The target is heptaprenylglyceryl phosphate synthase.

Target sequence: MLYNRKAWKHVFKLDPAKSLTSDQIREVCQSGTDAIVVGGTDNVTLEGVINLLSQIRMYSIPCVLEVSTVDAITPGFDFYDIPIVLNSQEKKWVLDAQHQAIKQFGPMIDWSELTTEGYVILNPEAKAYQLTNCYLPDREDVIAYAQMAEQMFNLPILYLEYSGTYGDPELVRQVKQHLNKTQLVYGGGITTLEQAKEMAQYADTIVVGNSLYDNFAESIETVHVKK

Starting nanobody, numbered sequentially rather than by an antibody scheme: EVQLVESGGGLVQPGRSLTLSCAASGFTFSLAFIGWYRQAPGKQRELVAAIIYDKPLYADSVKGRFTISRDNAKNSIYLQMNSLRPEDTALYYCAALPRNSPDKRFYWGQGTQVTVSS

Predicted complex (target, then binder):
């Protein structure tokens, strides 16, 4: 059965390098969230990904791998999200890493499970921003990246990433106004249901991740953004 | 119907060896993943060793002590466990993921108990 990802309003993101208890993983998987994304920036290992995936698969929920390295890819996910870091200043994170991965592993790829996401990292203090050598785009830059993602590259997803910082809802609103086909995903700094509701007014999908590790009880309540 | 049946568990002294077996049936042996997990009391189930697209992977805690192997003629996989330690005490599960599985279901065995104590 094909999942309709465009209908996903709320997603939890779990980091394979961070710990939740088995009870907490059960609560996340049974919370009513639309999907689980597995991904992280630091210390992502194949062992960690497999361990987390096997726990999530005890429950009936769509599961996505957000690919950060080819060394941590395993079968068993419904989708594999491949970031293209649009505001990176290094060709590696836009094109070269994906090129080399396809050259090496292309015959083993199930293209029907692979989804490309246009990533715009908007937090200069985030590890991913620094690792990928981003620059900080202004509002007009972000809108141009959104139009580029949809109109030039035909990307299915544009992902505005603020990591541990709550972003600017007005920017998210303006970006959404320039997207008709490309799904707008927002991630970063959502710690309360009120914040989740605010960003969900404009983003098609919100991602809640880091706050699960800091304040699990309040973070789990963000699922109620779904009507 | 897919079935995985583990055997070979038992009580052993520290420093000794055991071999676990997993007999698989109901597969065409087009497997993307097959491997061993373990679960100690009060702990999460964790990967021990796996074969993913014909390449072995080991958890750091068992690297150099455990060896995974496969015998396609017998539809079986094995875990050779050497230099066993009390912290290896757990229920050991065989797990498999078929290639091109539309529901992405992991198949699990019932488990076989390994107890390492003096």
């Amino acid at each position: 059965m094909l999942y309709n990802r465009k209908a996903w309003k709320h997603v939890f993101k779990l980091d394979p390098a961070k710990s939740l208890t088995s009870d907490q993983i059960r609560e996340v998987c049974q919370s009513g969230t639309d999907a689980i994304v597995v991904g992280g920036t630091d210390n992502v290992t194949l062992e960690g990904v497999i361990n987390l995936l096997s726990q999530i698969r005890m429950y009936s929920i769509p599961c996505v791998l957000e690919v950060s390295t080819v060394d941590a890819i395993t079968p068993g996910f419904d989708f594999y999200d491949i970031p293209i870091v649009l505001n990176s200043q290094e060709k590696k994170w836009v094109l070269d890493a994906q090129h080399q991965a396809i050259k090496q592993f292309g015959p083993m790829i199930d293209w029907s499970e692979l989804t490309t996401e246009g990533y715009v990292i908007l937090n200069p203090e985030a590890k991913a921003y620094q690792l990928t050598n981003c620059y900080l785009p202004d509002r007009e830059d972000v809108i141009a990246y959104a139009q580029m993602a949809e109109q030039m590259f035909n990307l299915p997803i544009l992902y505005l990433e603020y990591s541990g910082t709550y972003g600017d809802p007005e920017l998210v609103r303006q970006v959404k106004q320039h997207l008709n086909k490309t799904q707008l995903v927002y991630g970063g700094g959502i710690t309360t249901l009120e914040q989740a509701k605010e960003m969900a007014q404009y983003a098609d999908t919100i991602v809640v991740g880091n706050s699960l590790y800091d304040n699990f009880a309040e973070s789990i309540e963000t699922v109620h953004v779904k009507k | 119907e897919v079935q995985l049946v583990e055997s070979g568990g038992g009580l052993v002294q520290p420093g000794r060896s055991l071999t676990l077996s997993c007999a698989a049936s109901g597969f065409t042996f087009s497997l993307a993943f097959i491997g061993w997990y373990r679960q100690a009391p009060g702990k999460q189930r964790e990967l021990v060793a796996a074969i993913i697209y014909d390449k072995p992977l080991y958890a750091d805690s068992v690297k150099g002590r455990f060896t995974i192997s496969r015998d396609n003629a017998k539809n079986s996989i094995y875990l050779q466990m050497n230099s066993l330690r009390p912290e290896d005490t757990a229920l050991y599960y065989c797990a498999a993921l078929p290639r091109n599985s539309p529901d992405k279901r992991f198949y699990w065995g019932q488990g076989t108990q390994v107890t390492v104590s003096s």

All structures and changes in binding described here are predicted, and none is measured.

## Mutant 1: F29L

Phe29, in the binder's CDR1, makes no lasting contact with the target. F29L ranks about level with the starting design, which remains the baseline. Leucine makes no lasting contact either, which probably explains why the exchange matters so little.

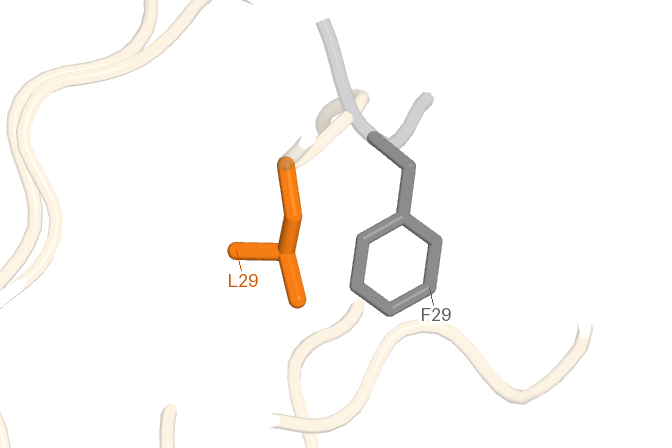
The F29L site, with no target residue near enough to draw; close-ups show old side chains in gray, new ones in orange and target residues in blue. The close-ups each come from a single predicted structure, whose polar contacts are dashed; the description keeps to bonds found in a majority of the models.

## Mutant 2: L57A

L57A shortens a CDR2 leucine that rests against target Leu46. The mutant underperforms badly in silico and is dropped. The binder shifts, bringing Ala57 against target Glu47, Ile50 and Asn51, while binder Ala32 and Tyr53 leave target Pro75 and binder Leu47 loses its backbone hydrogen bond to target Asn51. These losses may outweigh the new contacts.

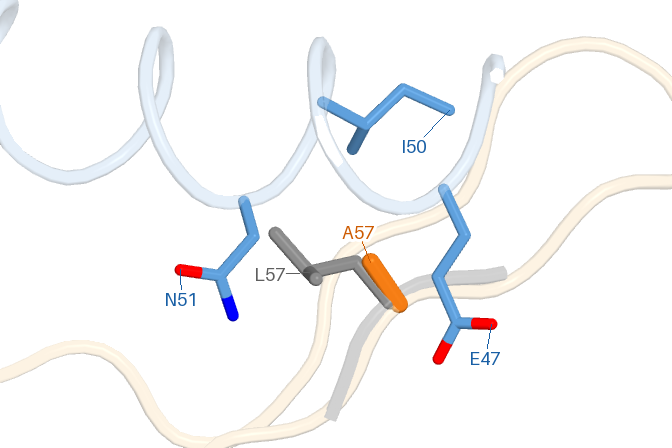
L57A beside target Glu47, Ile50 and Asn51, with the old binder laid onto the new pose.

## Mutant 3: Y58I

Y58I replaces a CDR2 tyrosine with no persistent target contact. The calculation favors the mutant, and it becomes the baseline. Ile58 also lacks a steady partner, but binder Asp60 gains a backbone hydrogen bond to target Glu47. The benefit may be indirect, with the branched side chain adjusting the nearby backbone.

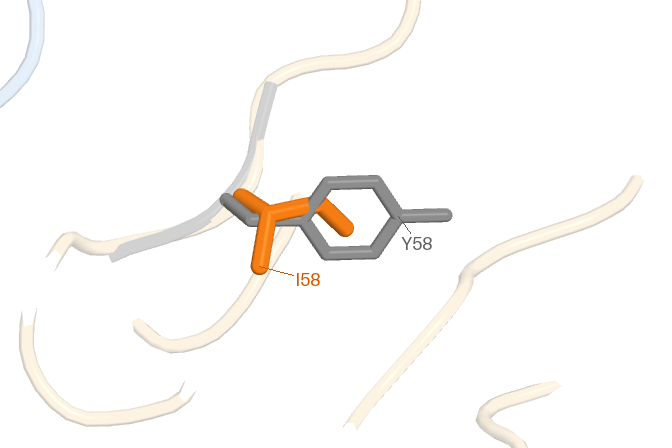
The Y58I site, with no target residue near enough to draw.

## Mutant 4: F33I

In CDR1, F33I removes an aromatic ring that lies against target Ile50. This mutant is inferior by the score and is not kept. Ile33 contacts target Pro75 instead, and binder Ile52 loses its own contact with that proline. Reduced hydrophobic packing plausibly costs more than the new contacts of binder Gln44 and Lys104 return.

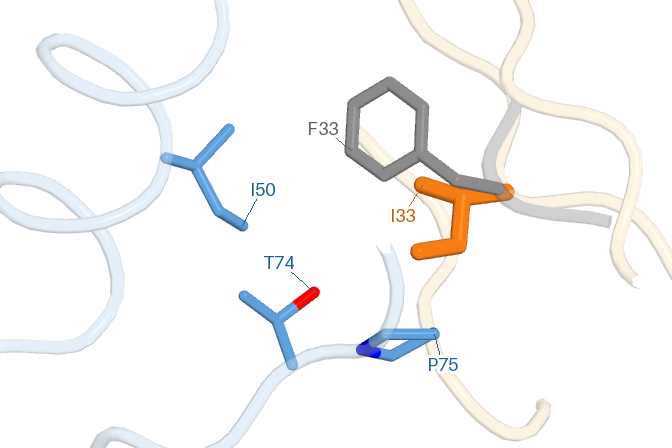
F33I with target Ile50, Thr74 and Pro75.

## Mutant 5: L57A

L57A is now made on the baseline carrying Ile58, where Leu57 still touches target Leu46. It ranks worse, so the leucine stays. Here alanine finds no stable partner, suggesting that a methyl group is too short to replace the leucine's packing in this pose.

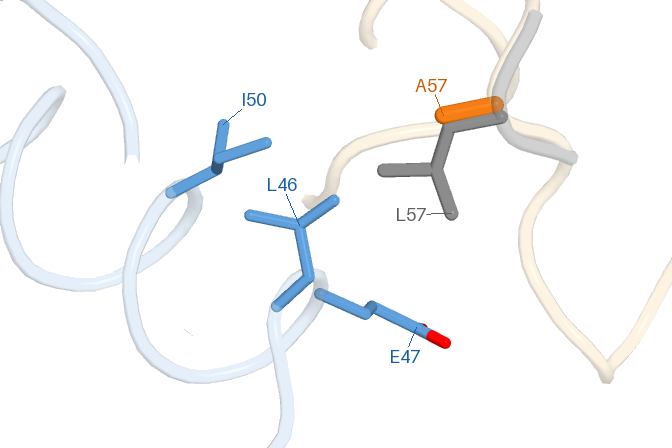
L57A with target Leu46, Glu47 and Ile50.

## Mutant 6: A59Y, P102L, D103E, K104N

A59Y changes a CDR2 residue that grazes target Glu47, while P102L, D103E and K104N alter CDR3. Pro102 brushes target Asp78, and Asp103 has no steady partner. Lys104 lies along target Arg57, Gly76, Phe77 and Asp78 and forms a salt bridge with Glu113.

The combination is strongly disfavored by the calculation and is discarded. No reliable pose emerges. Neutral asparagine cannot keep the salt bridge, a plausible cost, although the mutations cannot be judged separately.

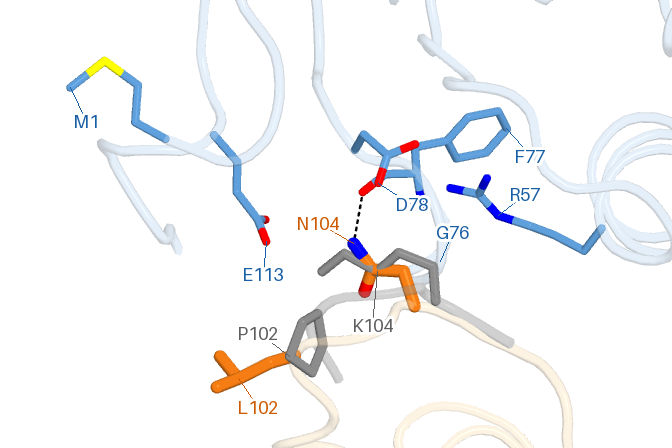
K104N and P102L with target residues including Arg57, Asp78 and Glu113.

## Mutant 7: I52F, R99M, D103E, K104W

I52F enlarges a CDR2 residue nestled among target Leu46, Ile50 and Pro75. In CDR3, R99M replaces a faint contact with target Met108, D103E changes an unengaged residue, and K104W removes the partner of target Glu113.

The mutant ranks far worse, leaving the baseline unchanged. It cannot be placed on the target with confidence, so crowding at position 52 and loss of the salt bridge are only candidate explanations.

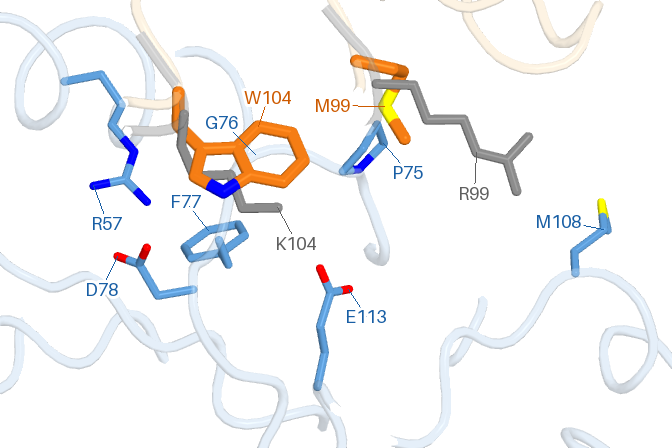
K104W and R99M with target residues including Arg57, Met108 and Glu113.

## Mutant 8: L57I, A59N, L97N

L57I and A59N alter CDR2, where Leu57 touches target Leu46 and Ala59 just reaches target Glu47. L97N replaces a CDR3 leucine seated on target Pro75.

By the score, the result is far inferior, and it is set aside. Ile57 contacts target Leu46 and Glu47, and Asn59 hydrogen-bonds to that glutamate, but Asn97 only skims target Pro75 and Gly76. A polar amide in place of hydrophobic packing is a likely liability, though L97N is not tested alone.

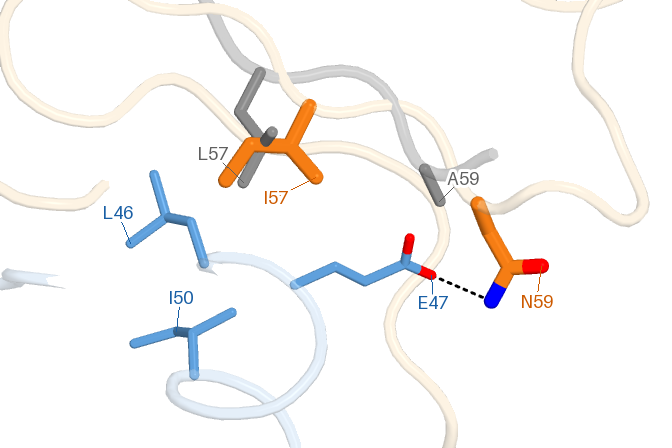
L57I and A59N with target Leu46, Glu47 and Ile50.

## Mutant 9: Y53I, D103E, K104H

Y53I replaces a CDR2 contact with target Pro75. It comes with D103E, at a position without steady contacts, and K104H, at the lysine paired with target Glu113.

This mutant underperforms in silico and is not retained. Ile53 touches target Pro75 and Met108, while binder Ile52 loses Pro75. His104 contacts target Gly76 and Asp78 and makes a backbone hydrogen bond to Arg57. The shorter, mostly neutral histidine forms no salt bridge, which may contribute to the decline.

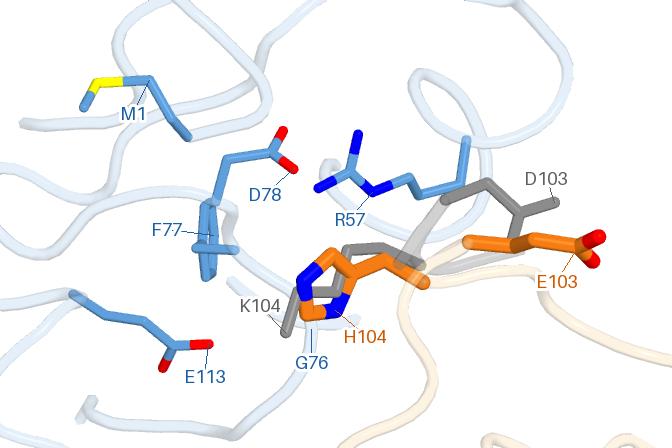
K104H and D103E with target residues including Arg57, Asp78 and Glu113.

## Mutant 10: F33Y, Y53M, L97W

F33Y adds a hydroxyl to the ring touching target Ile50, and Y53M and L97W replace side chains that meet target Pro75. The calculation heavily disfavors the set, and the baseline stands. With no dependable pose, contacts cannot explain the result, though tryptophan may be too bulky for the space beside the proline.

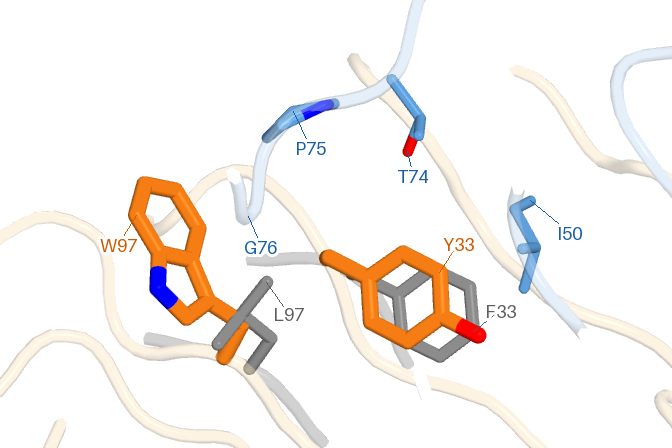
L97W and F33Y with target Ile50, Thr74, Pro75 and Gly76.

## Mutant 11: R99Y

R99Y exchanges a CDR3 arginine that only brushes target Met108. The ranking is essentially unchanged, and the mutation is not adopted. Tyr99 has no consistent contact, so this position seems to contribute little in the current pose.

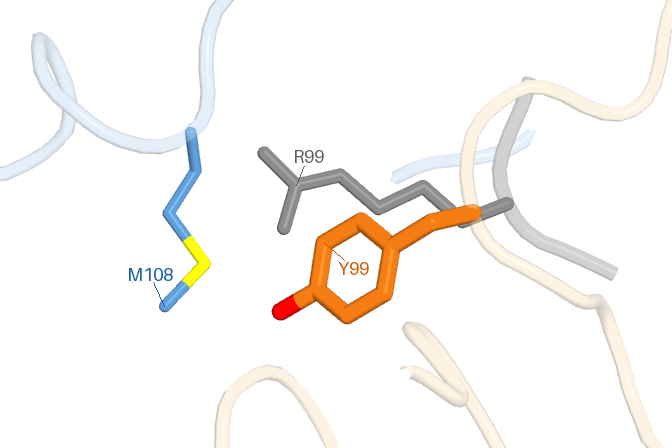
R99Y with target Met108.

## Mutant 12: Y53V, L57F, L97R, F106M

Y53V and L97R change residues resting on target Pro75, L57F changes the partner of target Leu46, and F106M replaces a CDR3 ring against target Leu53 and Arg57. The mutant ranks much worse and is dropped. Its placement is uncertain. Arginine at position 97 would bring charge to a nonpolar contact, but any of the mutations could contribute.

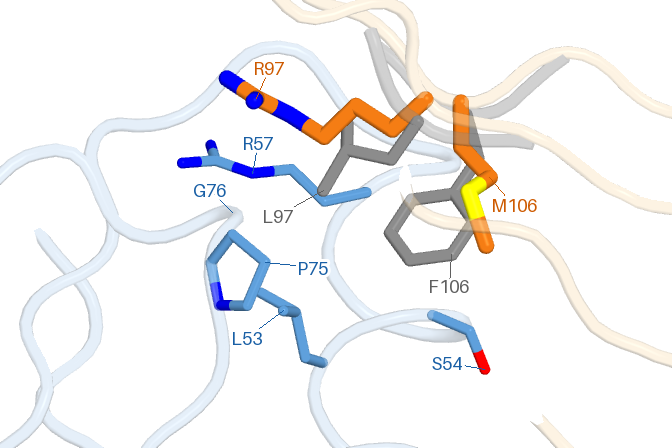
L97R and F106M laid onto the earlier design's pose, with target Leu53, Ser54, Arg57, Pro75 and Gly76.

## Mutant 13: F33I, K55R, L57A

F33I and L57A trim the side chains touching target Ile50 and Leu46, respectively, while K55R replaces a CDR2 lysine with no steady contact. Together they outperform the baseline in silico, and all are carried forward.

Arg55 lies against target Leu46 and Phe105 and hydrogen-bonds to the backbone of target Asp71 and Ile73. Ile33 touches target Ile50 and Pro75, and Ala57 meets target Leu46 and Glu47. Because F33I and L57A each rank worse alone, the gain probably depends on arginine, with its several hydrogen-bond donors, or on the combination, in which smaller neighbors may give it room.

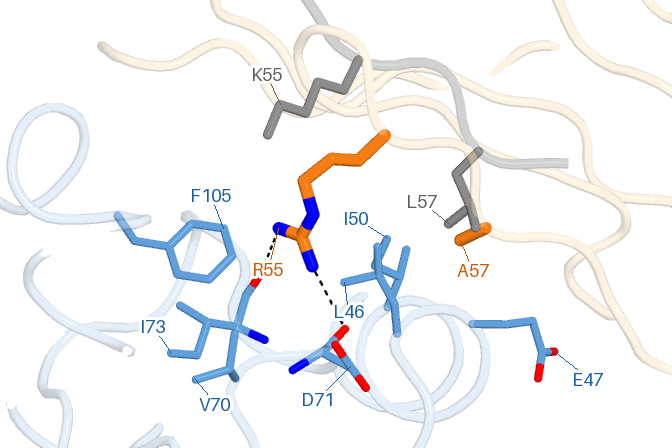
K55R and L57A with target residues including Leu46, Glu47, Asp71, Ile73 and Phe105.

## Mutant 14: A57E, I58Y, K104W, R105K

A57E adds an acid where alanine touches target Leu46 and Glu47, and I58Y restores tyrosine at a position grazing that glutamate. K104W replaces the lysine paired with target Glu113, and R105K alters a CDR3 residue that skims target Arg57 through Ser60.

The mutant is markedly inferior by the score and is discarded. Glu57 keeps only target Leu46, while Trp104 touches target Arg57 and Gly76 without a salt bridge. Tyr58 and Lys105 make only marginal contacts. Losing the charge pair and placing an acid near target Glu47 may both hurt.

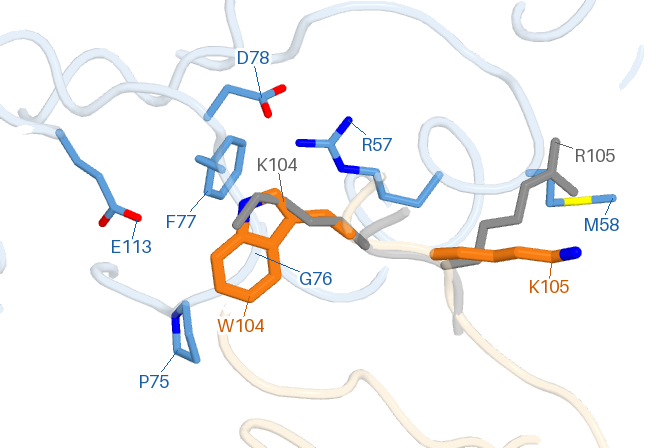
K104W and R105K with target residues including Arg57, Met58, Gly76 and Glu113.

## Mutant 15: Y53W, R55Y, A59Y, K104E

Y53W and A59Y enlarge residues now touching target Met108 and Glu47, respectively. R55Y replaces the arginine bonded to the target backbone, and K104E reverses the charge facing target Glu113.

In silico, the mutant underperforms by a wide margin, so the baseline holds. The pose moves, with Trp53 on target Pro75, Tyr55 retaining only target Leu46, and Tyr59 grazing target Ser22. Glu104 sits near target Asp78, so charge repulsion probably adds to the loss of the salt bridge and the arginine's hydrogen bonds.

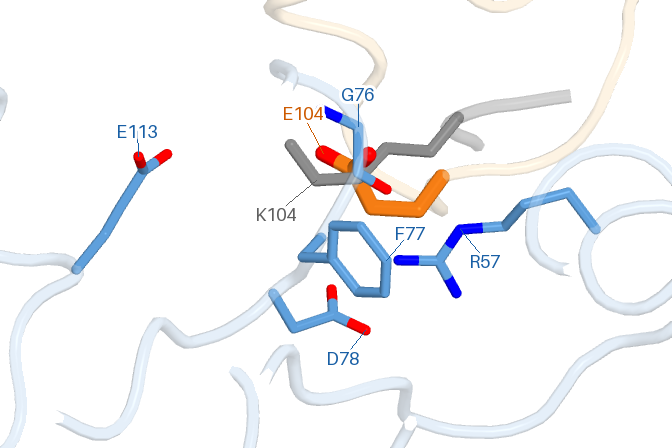
K104E with target Arg57, Gly76, Phe77, Asp78 and Glu113.

## Mutant 16: S30G, A32S, R99Y, F106L

S30G and A32S change CDR1 residues that lack steady contacts in this baseline. R99Y removes a hydrogen bond to the backbone of target Met108, and F106L replaces a ring lying on target Leu53, Ser54 and Arg57.

The mutant is superior by the score and becomes the baseline. The binder repositions, with Tyr99 on target Pro75 and Leu106 on target Arg57 and Met58. In the binder's framework, Tyr37 gains target Met58 and Gln44 reaches target Arg26. Nonpolar packing around the methionine may favor this pose, but no single mutation can be credited.

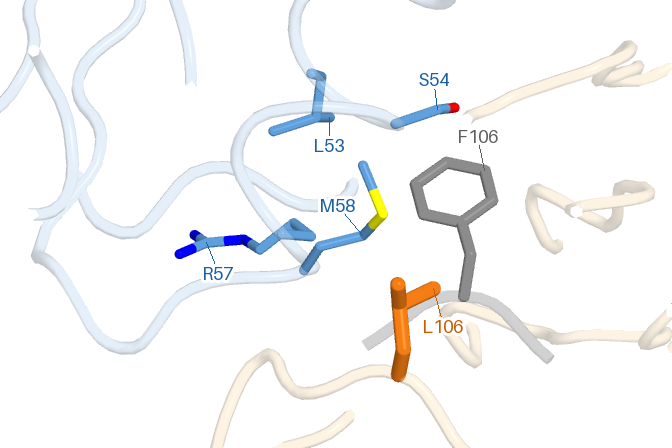
F106L with target Leu53, Ser54, Arg57 and Met58.

## Mutant 17: I51K

I51K puts a charge at a CDR2 position that scarcely touches target Ile50. It ranks far worse and is not kept. Lys51 has no stable target contact, yet the pose shifts, separating binder Tyr37 from target Met58 and binder Gln44 from target Arg26. This isoleucine usually points into a nanobody's core, so lysine may disturb the support beneath CDR2.

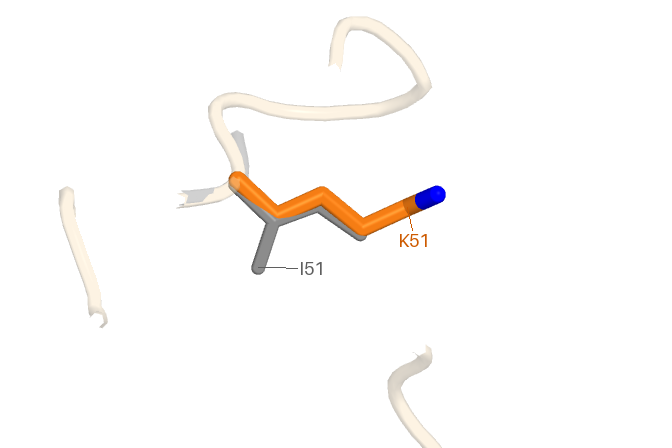
I51K with the old binder laid onto the new pose and no target residue near enough to draw.

## The final design

Mutant 16 is the best design overall. It carries S30G, A32S, F33I, K55R, L57A, Y58I, R99Y and F106L, ranks far better than the starting nanobody, and has a confidently predicted interface.

Final sequence: EVQLVESGGGLVQPGRSLTLSCAASGFTFGLSIIGWYRQAPGKQRELVAAIIYDRPAIADSVKGRFTISRDNAKNSIYLQMNSLRPEDTALYYCAALPYNSPDKRLYWGQGTQVTVSS

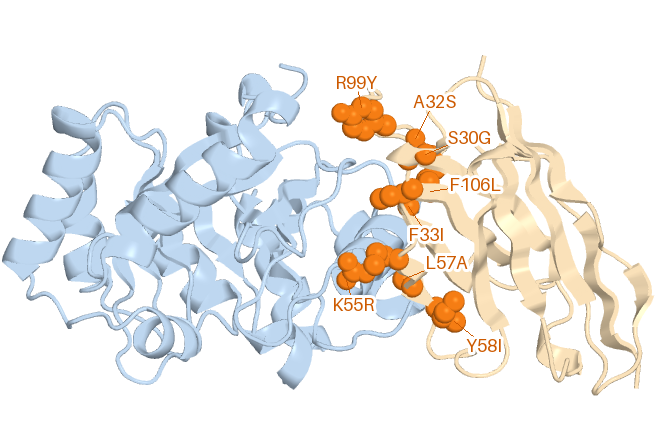
The final complex, with the target in pale blue, the binder in pale orange and side chains that differ from the start as orange spheres.

## What the predictions favor

The predictions favor nonpolar coverage of the target helix running through Leu46, Ile50 and Met58, and of the neighboring loop at Pro75. Binder Ile52 spans target Leu46, Ile50 and Pro75, binder Leu97 meets target Leu53, Arg57 and Gly76, and binder Tyr99 rests on the proline. Binder Tyr37, Leu106 and Trp108 gather around target Met58. The framework also supplies Leu47 against target Asn51, Ser54 and Gln55, and Gln44 against target Arg26.

Long, positively charged side chains suit the target's acidic residues. In the final model, binder Lys104 pairs with target Glu113, and binder Arg55 with target Glu47. Every mutant that replaces Lys104 ranks worse, although each carries other mutations too. The smaller Ile33 and Ala57 are favored when introduced together with Arg55, but not singly.

The calculations argue against lysine at binder position 51 and, on the evidence of combined mutations only, against acids at 57 or 104 and polar, charged or very bulky residues at 97. They favor keeping medium-sized aliphatic side chains at binder positions 52, 97 and 106, flanked by arginine at 55 and lysine at 104.